How can a binder cover exposed aromatic rings and a proline-rich loop when acidic side chains lie among them? That is the problem posed by this site on the glycolate utilization protein, where burying oily surface also means taking water away from nearby charges. The binder is an antibody Fv, and all structures and binding outcomes here come from computation, not measurement.

Target sequence: MITARTAQHVLAVAADRAATVGVPVNIAVLDAGAHLKAFIRMDGAVLGSIDVAMRKARTAVLFETTSEAVWDYCKPGAPAHALELTNGGLAPFAGGIPLKGPNGETLGAVGISGGTVSQDLEIAQAAVEAFDP

Starting Fv: VH: EVQLQESGPSLVKPSQTLSLTCSVTGDSVKRGPWSWIRKFPGNKLEYMGYIFPMGFTVYHPSLKSRISITRDTSKNQYYLQLNSVTTEDTATYYCASDVSGVWGAGTTVTVSS VL: DIVLTQSPATLSVTPGDSVSLSCRASQSVEERLHWYQQKSHESPRLLIKYASYRLSGIPSRFSGSGSGTDFTLSINSVETEDFGMYFCQQSESGPATFGGGTKLEIK

Numbering runs sequentially along each chain. Binder residues are marked HC (heavy chain) or LC (light chain), and unmarked residues belong to the target. Each candidate is built on and compared with the template, the best design so far.

## Candidate 1

LC E92, in CDR-L3, hydrogen-bonds through its backbone to the target's W71. What does LC E92W do?

Predicted binding is weaker, and the template stays. The model finds no reliable placement for this complex, so there are no contacts to explain the result.

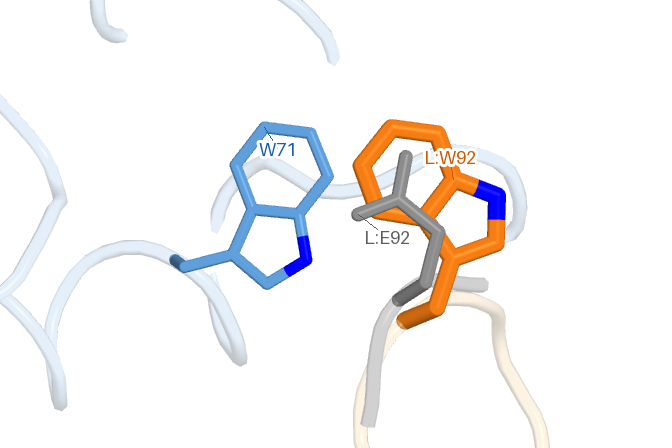
LC E92W is shown by target W71, with the old side chain gray, the new one orange and the target blue. The close-ups each come from a single predicted structure, whose polar contacts are dashed; the text follows the consensus of the predictions, so the two can differ.

## Candidate 2

The backbone of LC S91 also hydrogen-bonds to W71. How does LC S91D fare?

It is expected to hurt and is dropped. The backbone bond moves to K75, the aspartate lies close to D72, and LC R32 trades its bond to the backbone of P92 for one to that of E68. Repulsion from D72 may be the cost in this arrangement.

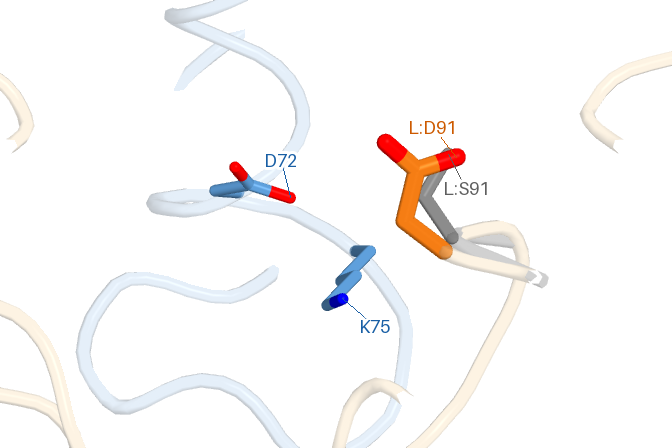
LC S91D is shown with target D72 and K75.

## Candidate 3

HC P33, in CDR-H1, rests against A69 on a target helix. What follows from HC P33N?

Predicted binding is improved, and this becomes the template. The asparagine hydrogen-bonds to T65 and the backbone of A69, while HC G32 swaps its bond to T65 for a backbone pairing with E64. An amide can donate hydrogen bonds where proline cannot, which probably suits this polar patch.

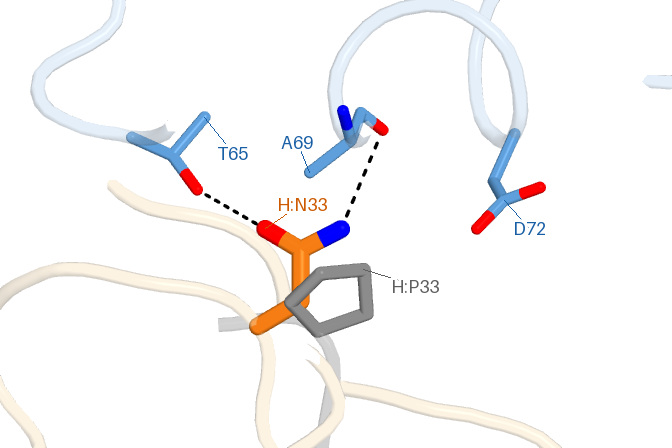
HC P33N is shown with target T65, A69 and D72.

## Candidate 4

HC N33 now bonds to T65 and A69, and HC P53, in CDR-H2, lies against F63, E64 and T65. What is the effect of HC N33Q + HC P53K?

The candidate is much less likely to bind, by the model, and is set aside. No dependable bound structure emerges. The longer amide may overshoot its partners, or the loop may miss its proline, but the two mutations cannot be separated.

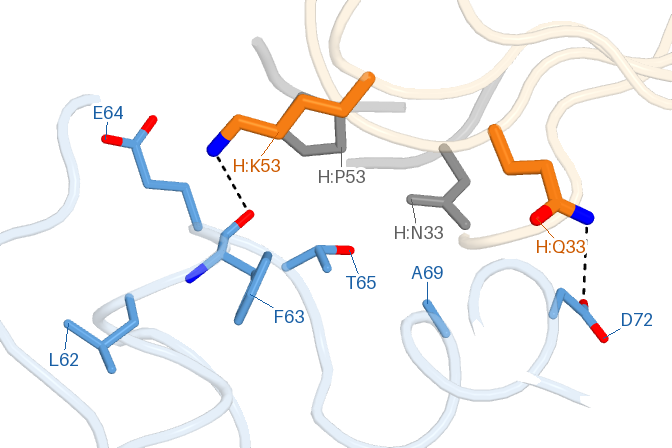
HC N33Q + HC P53K is shown with target L62, F63, E64, T65, A69 and D72.

## Candidate 5

The ring of HC F52 contacts F63, T65, V70 and Y73. What happens with HC F52L?

Predicted binding is stronger, and the mutation joins the template. Leucine sits against D72 and Y73, and HC N33 now packs against D72 and hydrogen-bonds to it, although HC D27 loses a salt bridge to K100. The smaller hydrophobic side chain may let the neighboring asparagine settle against the helix.

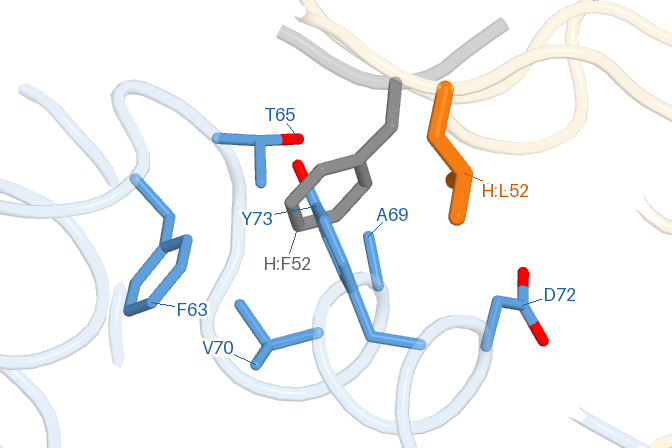
HC F52L is shown with target F63, T65, A69, V70, D72 and Y73.

## Candidate 6

HC V58 touches A78 and P79, and LC E92 still makes its backbone bond to W71. What comes of HC V58L + LC E92W?

The pair is predicted to be advantageous, and both enter the template. Leucine keeps the valine's partners, tryptophan keeps the backbone bond and adds packing against W71, and LC S93 gains contact with P76. More buried nonpolar surface is a plausible reason. Neither mutation can take sole credit, and since LC E92W alone fared worse in the starting design, its effect may depend on context.

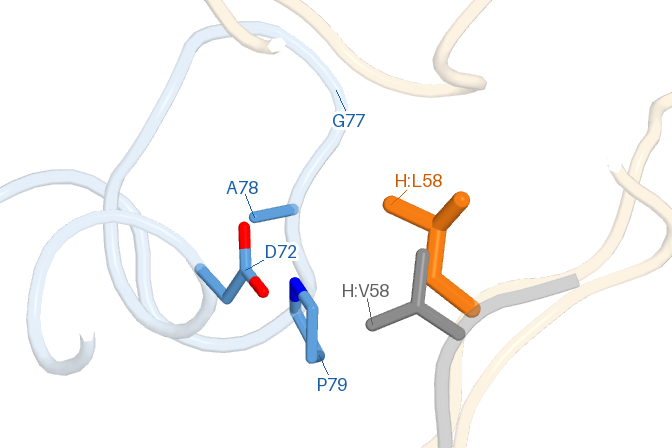
HC V58L is shown with target D72, G77, A78 and P79.

## Candidate 7

HC D98, in CDR-H3, sits near the equally negative D72. Does HC D98N change anything?

Predicted binding is essentially unchanged, so the template keeps its aspartate. The asparagine only grazes D72, and HC N33 loses its bond to the backbone of A69. Either the repulsion is mild or that loss offsets its relief.

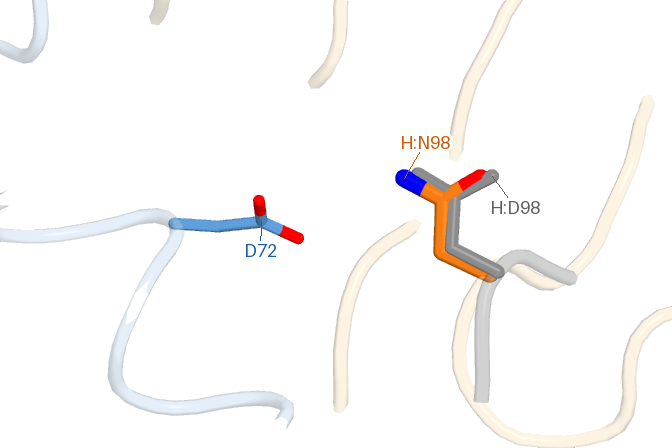
HC D98N is shown with target D72.

## Candidate 8

In the current template, HC P53 just brushes Y73 and LC S93 lies against P76. How does HC P53I + LC S93A compare?

Predicted binding is reduced, and neither is kept. Isoleucine reaches F63, E64 and Y73, with a backbone bond to Y73, and HC R31 gains a salt bridge to E64. Alanine, however, hardly meets K75 or P76. Lost packing there, or lost proline rigidity, could outweigh the gains.

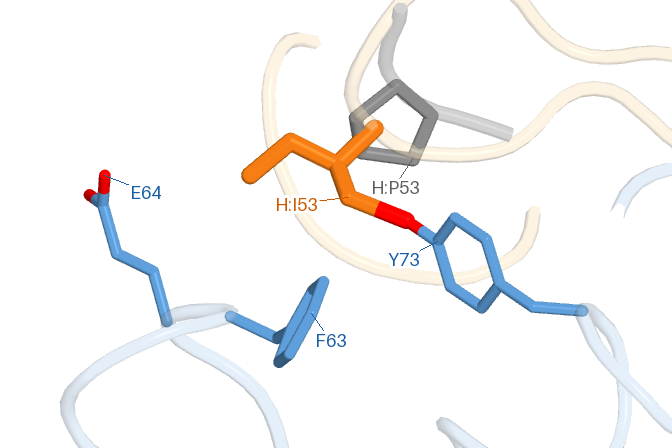
HC P53I is shown with target F63, E64 and Y73.

## Candidate 9

HC G32 has only glancing contact with T65, as HC P53 does with Y73. What does HC G32D + HC P53I bring?

This pair is predicted to be severely damaging and is discarded. Aspartate hydrogen-bonds to T65, and isoleucine packs against Y73 with a backbone bond to it, but HC L58 leaves A78 and LC S93 leaves P76. Replacing both a glycine and a proline may distort the loops, though the blame cannot be divided.

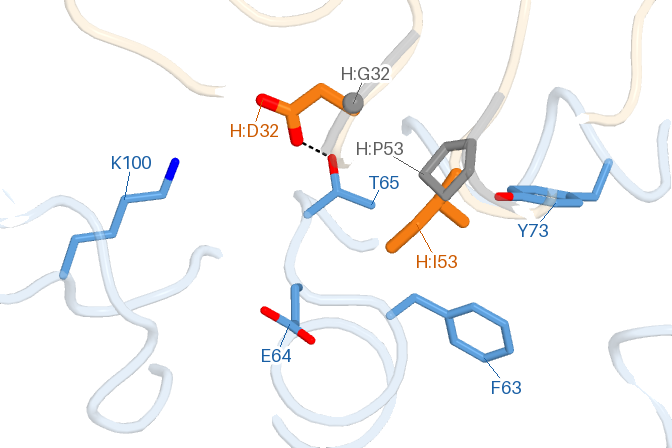
HC G32D + HC P53I is shown with target F63, E64, T65, Y73 and K100.

## Candidate 10

HC F56 covers Y73, P79 and A80. What is the result of HC F56D?

Predicted binding is far weaker, so phenylalanine stays. Aspartate still meets Y73 and P79 but not A80, and the HC L58 contact with A78 and LC S93 contact with P76 disappear. A small carboxylate probably covers this nonpolar patch poorly and pays to shed its water.

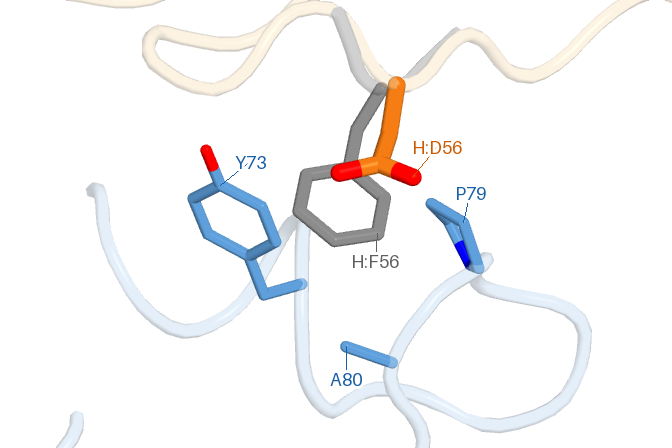
HC F56D is shown with target Y73, P79 and A80.

## Candidate 11

In CDR-L2, LC S52 hydrogen-bonds to S118 and LC Y53 leans on L121 and E122. How does LC S52A + LC Y53F, which removes both hydroxyls, fare?

It is predicted to be tolerated, with no clear gain, and the template stands. Alanine scarcely reaches S118, while phenylalanine spreads across S118, L121, E122 and Q125. The hydroxyls may matter little, or broader ring packing may repay the lost bond.

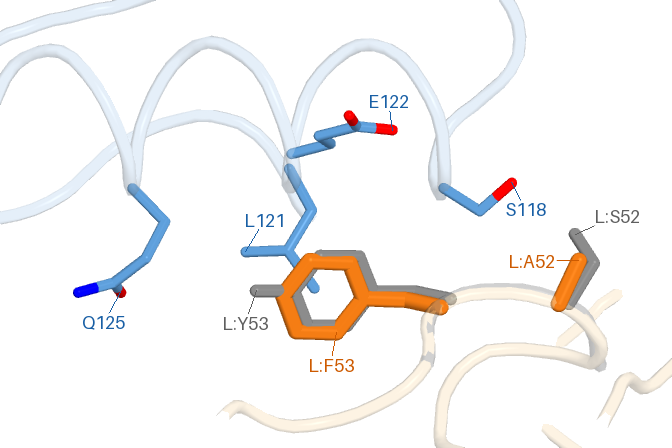
LC S52A + LC Y53F is shown with target S118, L121, E122 and Q125.

## Candidate 12

HC M54 lies on F63 and Y73, and LC S91 retains its backbone bond to W71. What happens with HC M54L + LC S91D?

Predicted binding is about the same, and the pair is not adopted. Leucine makes no lasting target contact, and HC L58 leaves A78 and P79. The backbones of LC D91 and LC G94 bond to K75. Unlike in candidate 2, the aspartate shows no close approach to D72, which may explain why it is tolerated here.

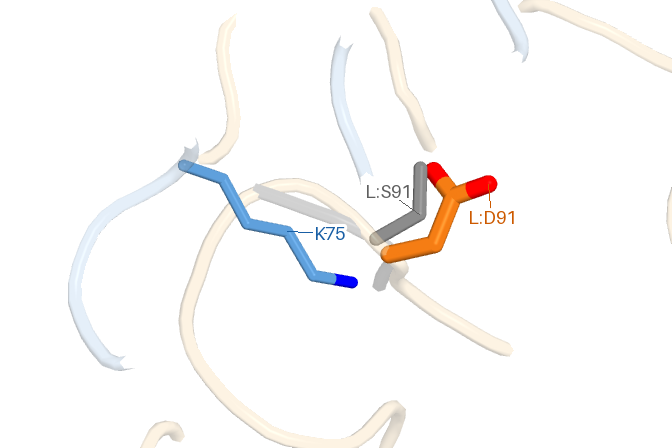
LC S91D is shown with target K75.

## Candidate 13

HC P53 skims Y73, and LC G94 pairs backbone to backbone with P76. What does HC P53N + LC G94L do?

The model makes this candidate less likely to bind, and the template holds. Asparagine bonds to the backbone of F63 and, through its own backbone, to Y73. Leucine keeps the P76 bond and contacts K75 and G77. Meanwhile, HC N33 loses its packing on D72 and HC Y50 its bond to that residue's backbone, so disruption around D72 may be the price.

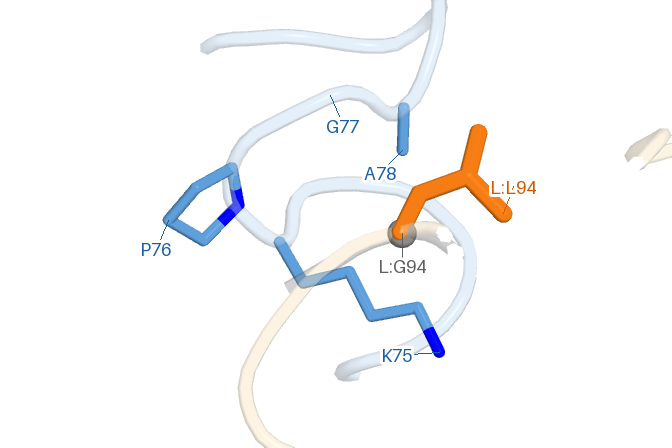
LC G94L is shown with target K75, P76, G77 and A78.

## Candidate 14

LC E31, in CDR-L1, rests on V117. What is the effect of LC E31G?

The mutation is expected to hurt and is left out. Glycine has no stable contact with the target, and HC L58 loses A78. The glutamate's carbon stem probably helps cover V117, and glycine may also loosen the loop.

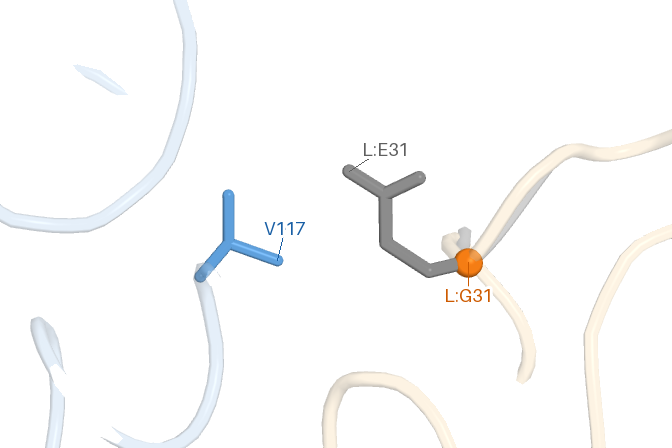
LC E31G is shown with target V117.

## Candidate 15

HC M54 remains against F63 and Y73. How does HC M54S turn out?

Predicted binding is sharply reduced, so methionine is retained. Serine touches Y73 and bonds to it through its backbone, but misses F63. That loss is an incomplete explanation, since leucine also lacked the contact in the tolerated candidate 12. A bulky nonpolar side chain may instead help support the loop.

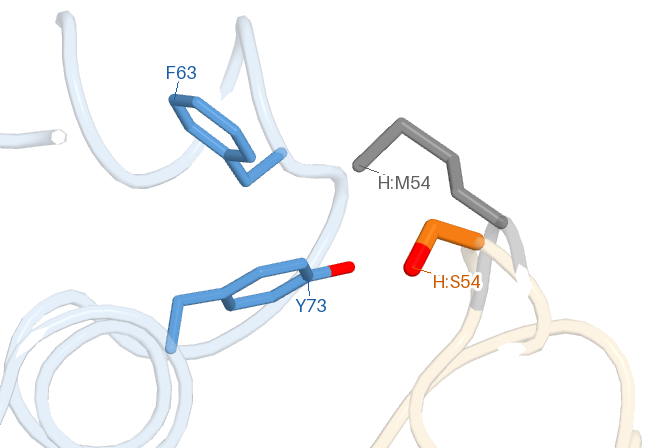
HC M54S is shown with target F63 and Y73.

## What the target wants

The best design carries HC P33N + HC F52L + HC V58L + LC E92W. Its predicted binding is much stronger than the starting design's, and its interface is modelled with confidence.

Final Fv: VH: EVQLQESGPSLVKPSQTLSLTCSVTGDSVKRGNWSWIRKFPGNKLEYMGYILPMGFTLYHPSLKSRISITRDTSKNQYYLQLNSVTTEDTATYYCASDVSGVWGAGTTVTVSS VL: DIVLTQSPATLSVTPGDSVSLSCRASQSVEERLHWYQQKSHESPRLLIKYASYRLSGIPSRFSGSGSGTDFTLSINSVETEDFGMYFCQQSWSGPATFGGGTKLEIK

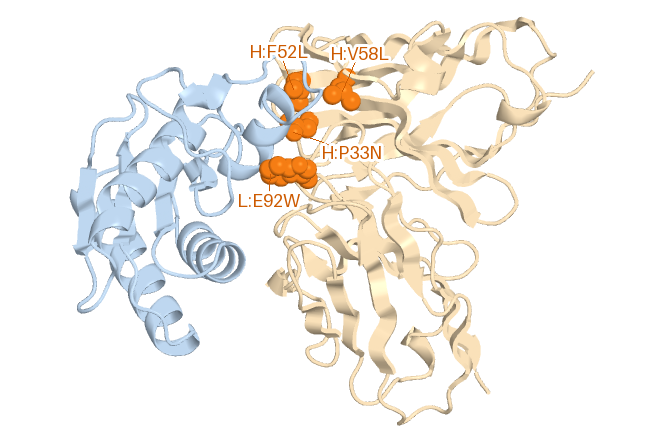
The whole final complex is shown, with the target pale blue, the binder pale orange and the side chains that differ from the start as orange spheres.

The predictions favor a short, neutral amide at HC 33, bonding to A69 and D72, beside leucine at HC 52. They favor substantial nonpolar side chains around Y73 and the proline-rich loop: methionine at HC 54, phenylalanine at HC 56 and leucine at HC 58. Tryptophan at LC 92 covers W71, though it is favored only in a template that also has the heavy-chain mutations.

Around these, the modelled interface keeps CDR-L3 backbone bonds to W71 and P76, a side chain at LC 31 against V117, and an aromatic ring at LC 53 on L121. HC Y50, LC R32, LC K49 and LC Y50 also make contacts but are untested.

The predictions argue against aspartate at HC 56, serine at HC 54 and glycine at LC 31, and show no benefit from aspartate at LC 91. They also favor keeping HC P53: every candidate replacing it fares worse, although each carries a second mutation. Added hydrogen bonds alone do not ensure better predicted binding, particularly when they come with lost packing elsewhere.